The target was a predicted DNA-binding protein of the MmcQ/YjbR family from Nonlabens, or possibly one domain of it. Its binding site was mostly helical, mixing aromatic and aliphatic side chains with many acidic ones.

Target sequence: MEVDQLQNYCLNKKGTTEEMPFDNETLVFKVMGKMFMLLGLGRWERGEQAINVKCDPQTAIELREQFDGVVVGAFHMSKKHWNTIRVNQSMPDVEVFTWIDHSYELVVSGMTKKLQAELKLLD

The starting binder was a nanobody (VHH): DVQLVESGGGLVQPGGSLRLSCAASGDLSKLYLVGWYRQAPGKQRELVATITRTGLTEYADSVKGRFTISRDNAKNTVYLQMNSLRPEDTAVYYCNALEIRIGYGIKRYWGQGTLVTVSS

Modelled complex:
Amino acid sequence: MEVDQLQNYCLNKKGTTEEMPFDNETLVFKVMGKMFMLLGLGRWERGEQAINVKCDPQTAIELREQFDGVVVGAFHMSKKHWNTIRVNQSMPDVEVFTWIDHSYELVVSGMTKKLQAELKLLD
Amino acid sequence: DVQLVESGGGLVQPGGSLRLSCAASGDLSKLYLVGWYRQAPGKQRELVATITRTGLTEYADSVKGRFTISRDNAKNTVYLQMNSLRPEDTAVYYCNALEIRIGYGIKRYWGQGTLVTVSS
């Protein structure tokens, strides 16, 4: 799995933008202005191939247990709501994409009904 | 809990086709990842094909271009269309699913399997 696959997967989701709001080495994918996936380009180049995704708190704990050393609590974000997933390890690529889907859906579900309706109208 | 029931296995000649079905006892749209695995006698279970809730598919290299996975949420069923079958496709085929239960964690399910035999 490579950066461009993760990048394209996120950008194909409705209402998604790609930004670098924190520094020049971190890609942030937002839906309607809210973050759902972060990718450290600088860390990736140095061999730390990982993403950060939002996750339901109970699911986050259980996923860390199932993928010990591969899924960990996010370092610079709430560990209750965010996981770091190390890719190209024991988790299959399709499941990594599933956790991106979960993050996107959680972020959308937390939006106002007005924003959710606006999102549904995008092609 | 979700139960997964596979059907559509059988005996087929090389070059033939079969369509496997995996019926879920519940709302398939809540299953984040559904897939097919297979296990030949004396071998480890291997991934064949998977499909996400959003329709992203992945295939094992050995079946790419020959097999197609699809889902029908209205029928709570996932299908595996198997074309150009070969003797090495002979295996028990298992359906597998991942459920994410908001506030309650993860559950992973397996069906009982359906036998596919490809032989002259």

Residues are numbered sequentially along each chain, not by an antibody scheme. All complexes were modeled, and all binding outcomes were predicted rather than measured. Each round mutated the parent, meaning the best design so far.

Round 1 made I100Y in CDR3, where the isoleucine lay against target T59, W99 and H102. Were it adopted, the target was predicted to be held far more weakly. The variant could not be placed reliably, but the larger, more polar tyrosine may not have fitted a space suited to isoleucine.

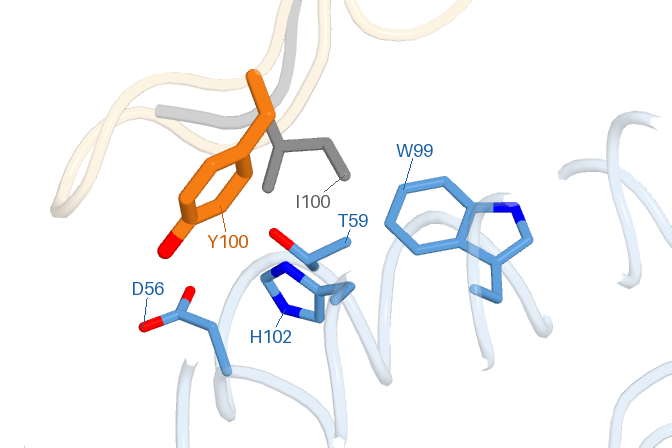
I100Y near target D56, T59, W99 and H102, with the old side chain gray, the new one orange and target residues blue. In every panel, a dashed line is a polar contact in that particular model; the text follows the consensus of the predictions, so the two can differ.

Round 2 made L98W at a CDR3 leucine that only grazed target E95, T98 and W99. With tryptophan in place, the binder was predicted to underperform the parent. No dependable arrangement emerged, though the loss suggested that light contact need not mean room for an indole ring.

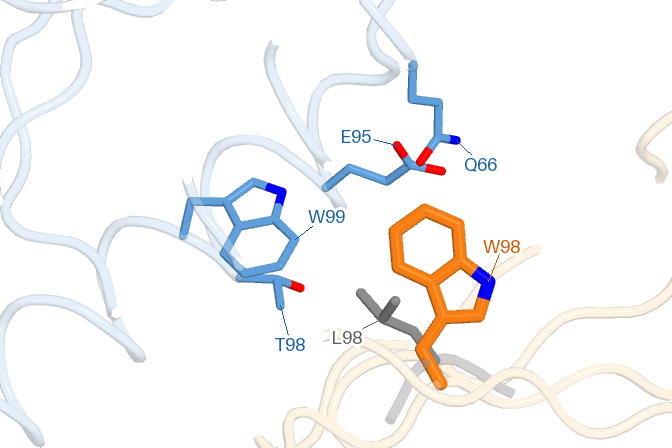
L98W near target Q66, E95, T98 and W99.

Round 3 made I102K in CDR3, where the isoleucine rested on target D56. The computed consequence for complex formation was a large loss. Lysine beside aspartate might have formed a salt bridge, but the model was too uncertain to show one. The nonpolar branched chain perhaps mattered more than complementary charge.

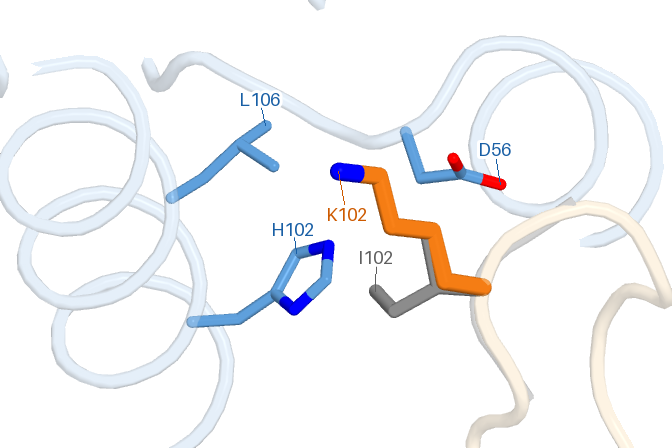
I102K near target D56, H102 and L106.

Round 4 made G105N at a CDR3 glycine that brushed target Q58, T59 and E62. The variant was expected to be much less able to bind. Its contacts were unresolved, but glycine permits tight turns and close approaches that asparagine may have obstructed.

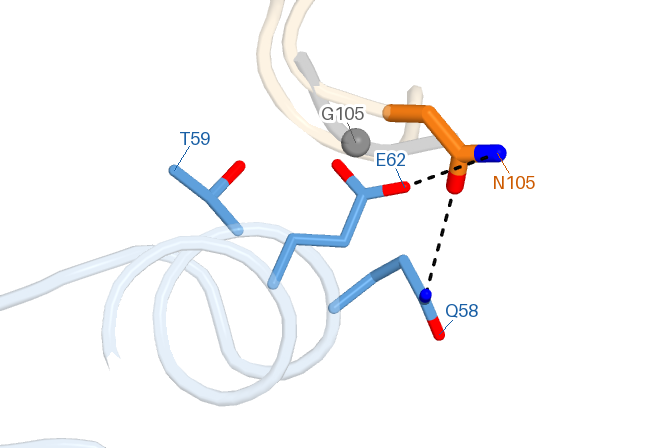
G105N near target Q58, T59 and E62.

Round 5 made T54W in CDR2, where the threonine lightly met target Y9 and D101. Adopting it was predicted to loosen the hold on the target greatly. Without a trustworthy complex, crowding by the large ring was only a plausible explanation.

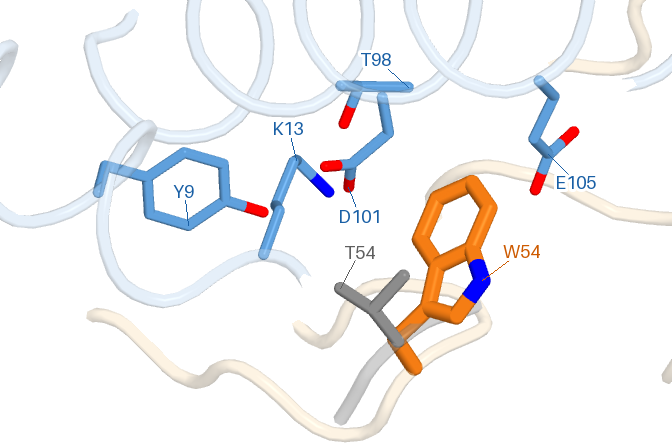
T54W near target Y9, K13, T98, D101 and E105.

Round 6 made L33W/R108N. In CDR1, L33 lay against target V94 and E95, while R108 in CDR3 hydrogen-bonded to target Q66 and formed a salt bridge with E95. With both mutations, predicted binding fell far below the parent's, and the binder's placement was uncertain. Added bulk, lost charge pairing or both could have been responsible.

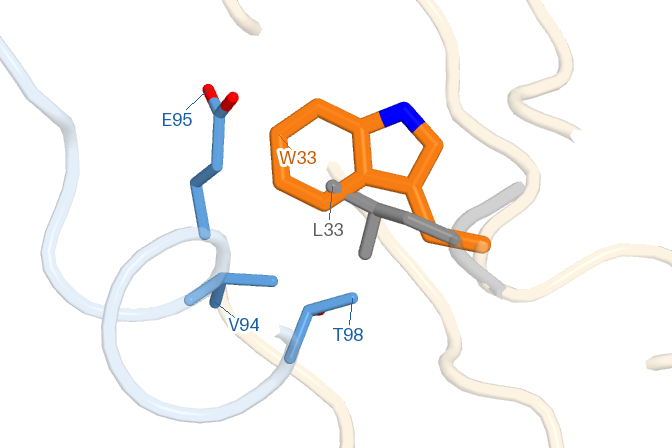
L33W near target V94, E95 and T98.

Round 7 made L56Q/L98T. In CDR2, L56 sat against target Y9 and F97, while binder L98 skimmed target E95, T98 and W99. The modeled result was a large loss of binding, with no reliable geometry. Trading two leucines for polar residues probably sacrificed hydrophobic contact, although their effects could not be separated.

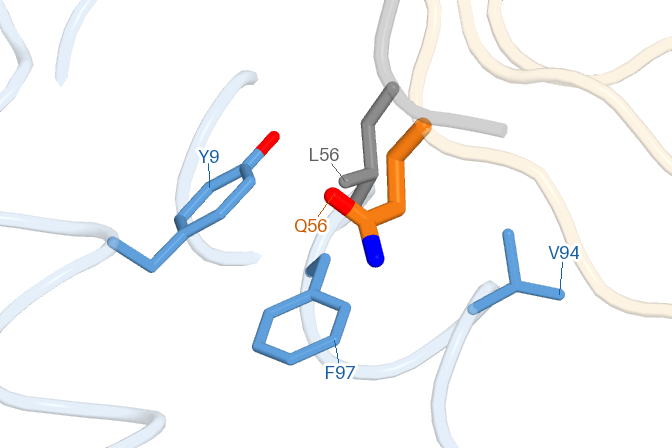
L56Q near target Y9, V94 and F97.

Round 8 made G105A at the CDR3 glycine beside target Q58, T59 and E62. This variant was predicted to be far less able to bind, and its contacts could not be assigned. Since even a methyl group was costly, as asparagine had been, the loop probably needed glycine's small size or backbone freedom.

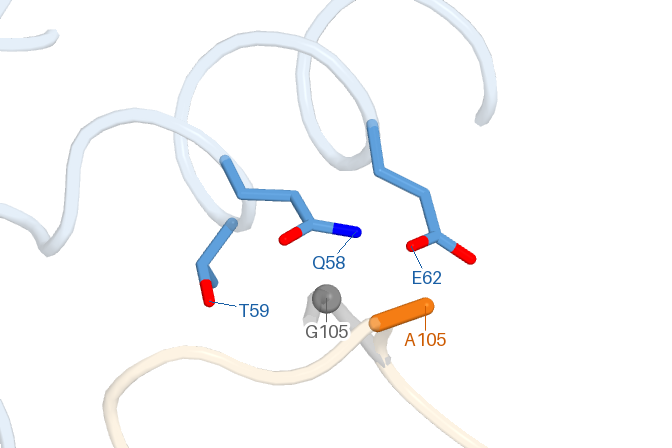
G105A near target Q58, T59 and E62.

Round 9 made L56P at the CDR2 leucine that contacted target Y9 and F97. If it were adopted, the target was expected to be held more weakly. Proline kept no consistent target contact, although binder L98 settled against target W99. That apparently did not make up for removing leucine from the aromatic patch.

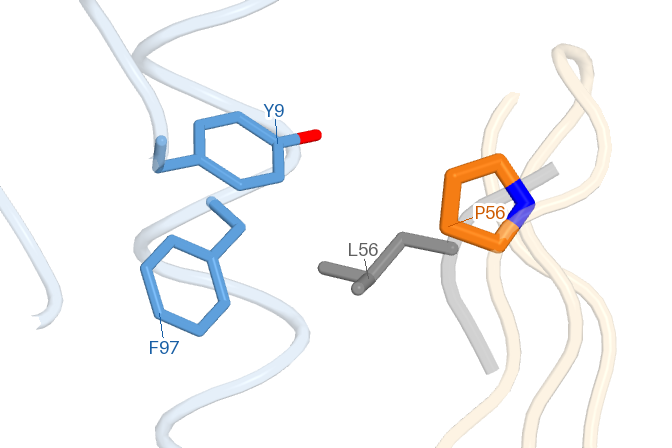
L56P near target Y9 and F97.

Round 10 made L33A/L56A, changing the leucines that met target V94 and E95, and target Y9 and F97, respectively. With both alanines, the binder trailed far behind the parent in predicted binding. No credible complex was obtained, but the short side chains likely left nonpolar surface uncovered at one or both sites.

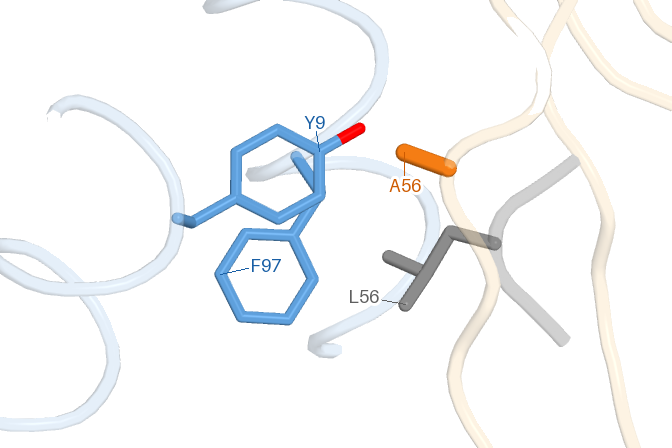
L56A near target Y9 and F97.

Round 11 made R101Q/G103I in CDR3. R101 grazed target D56 and T59, and the backbone of G103 hydrogen-bonded to that aspartate. The computed effect on binding was a loss. The glutamine only brushed target T59, and the isoleucine skimmed target D56 and Q58 without the hydrogen bond. Losing that bond or the positive charge may have contributed.

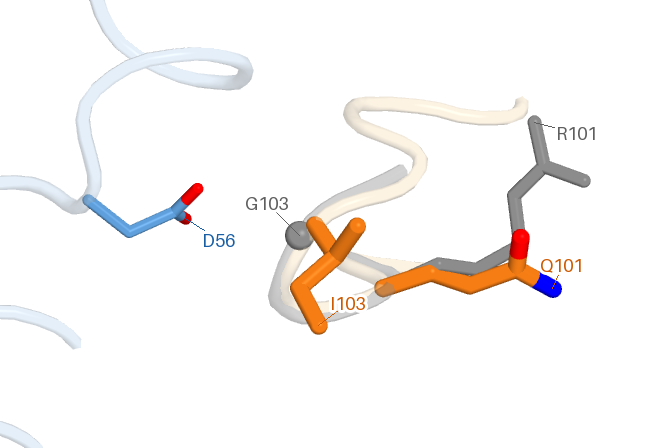
R101Q/G103I near target D56.

Round 12 made E58Y in CDR2. The glutamate lay against target V94 and hydrogen-bonded to its backbone, but also sat near the like charge of target D93. The variant was predicted to be less able to bind. Tyrosine kept the packing and removed the repulsion, yet lost the hydrogen bond, which was apparently worth more. The starting design remained the parent.

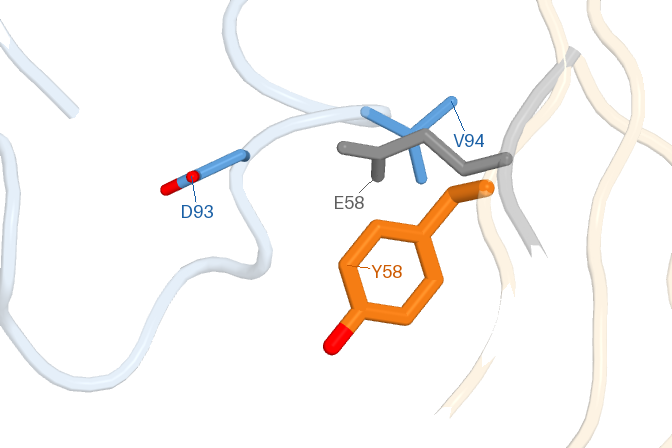
E58Y near target D93 and V94.

Round 13 made T52S at a CDR2 threonine in marginal contact with target V94 and T98. With its adoption, the target was predicted to be held more tightly, and the variant became the parent. Serine touched the same residues just as lightly, but binder L56 now reached target V94, while binder E58 gained contact with target P92 and a hydrogen bond to the backbone of target D93. Removing a methyl group may have let the loop settle closer.

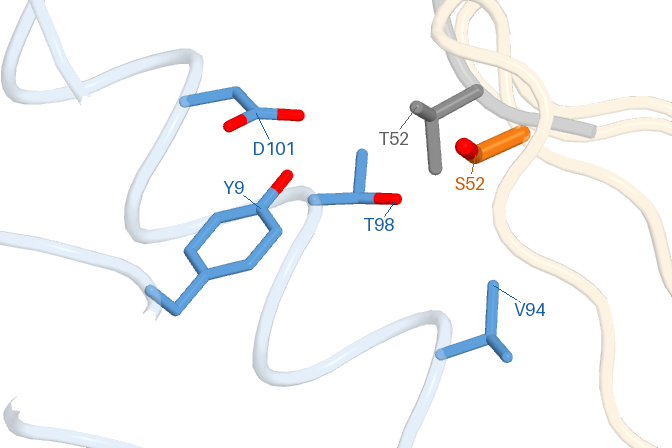
T52S near target Y9, V94, T98 and D101.

Round 14 made S52R/R53F in CDR2, where the serine grazed target V94 and T98 and the arginine formed a salt bridge with target E105. With this pair, the binder was predicted to fall far short of the parent, which was retained. Its placement was unreliable. Arginine may have been too large at position 52, and phenylalanine could not supply the salt bridge.

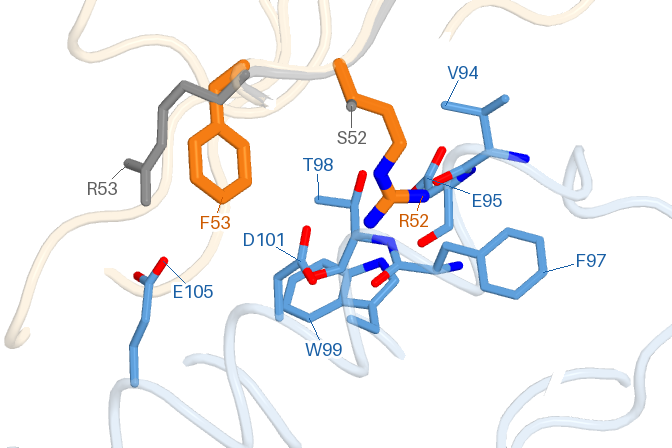
S52R/R53F laid onto the parent's pose, near target V94, T98, D101 and E105.

Round 15 made Y32W/I106F. In CDR1, Y32 lay against target T98, H102 and E105, hydrogen-bonding to the latter two. In CDR3, I106 contacted target T59, E62, L63 and W99, and its backbone hydrogen-bonded to E62. The variant was predicted to be far better able to bind and became the parent.

Tryptophan kept the tyrosine's packing partners and added target D101, while phenylalanine kept the isoleucine's and added target Q66. The hydrogen bonds at both positions disappeared, as did the one from binder G103 to target D56. Binder I102 gained contact with target E105, and binder L98 lost its packing against target E95. Broader aromatic contact with the helices probably outweighed the lost bonds, though neither mutation was tested alone.

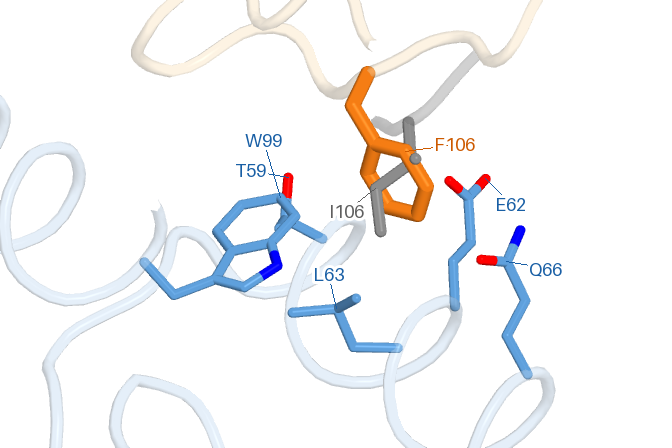
I106F near target T59, E62, L63, Q66 and W99.

The best design overall carried Y32W/T52S/I106F, had a confidently modeled interface, and was predicted to bind far better than the start.

Final sequence: DVQLVESGGGLVQPGGSLRLSCAASGDLSKLWLVGWYRQAPGKQRELVATISRTGLTEYADSVKGRFTISRDNAKNTVYLQMNSLRPEDTAVYYCNALEIRIGYGFKRYWGQGTLVTVSS

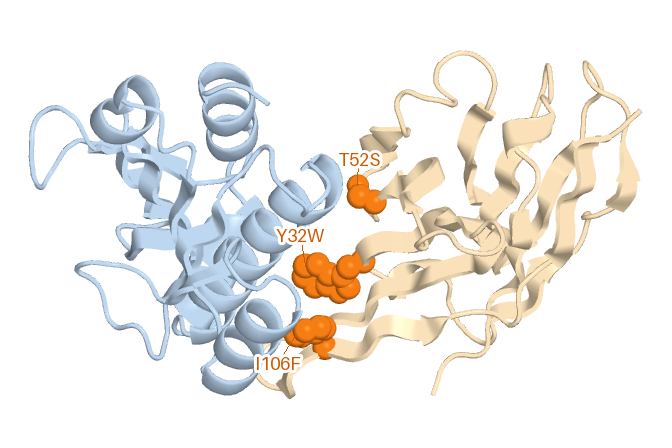
The final complex, with the target pale blue, the binder pale orange and the side chains of Y32W/T52S/I106F as orange spheres.

For this target, the predictions favored broad nonpolar coverage of the helices. On the binder, that meant the aromatic pair W32 and F106, supported by aliphatic L33, L56, L98, I100 and I102. They also favored a small serine at position 52, glycine at 105, and glutamate at 58 to bond with the target backbone. Binder R53 and R108 retained salt bridges to target E105 and E95, although neither was changed in isolation.

The predictions argued against large rings at binder positions 54, 58, 98 and 100, lysine at 102, proline at 56, and replacing pairs of interface leucines with small or polar residues. Neither a lightly touching side chain nor a nearby target acid was enough to justify adding bulk or positive charge.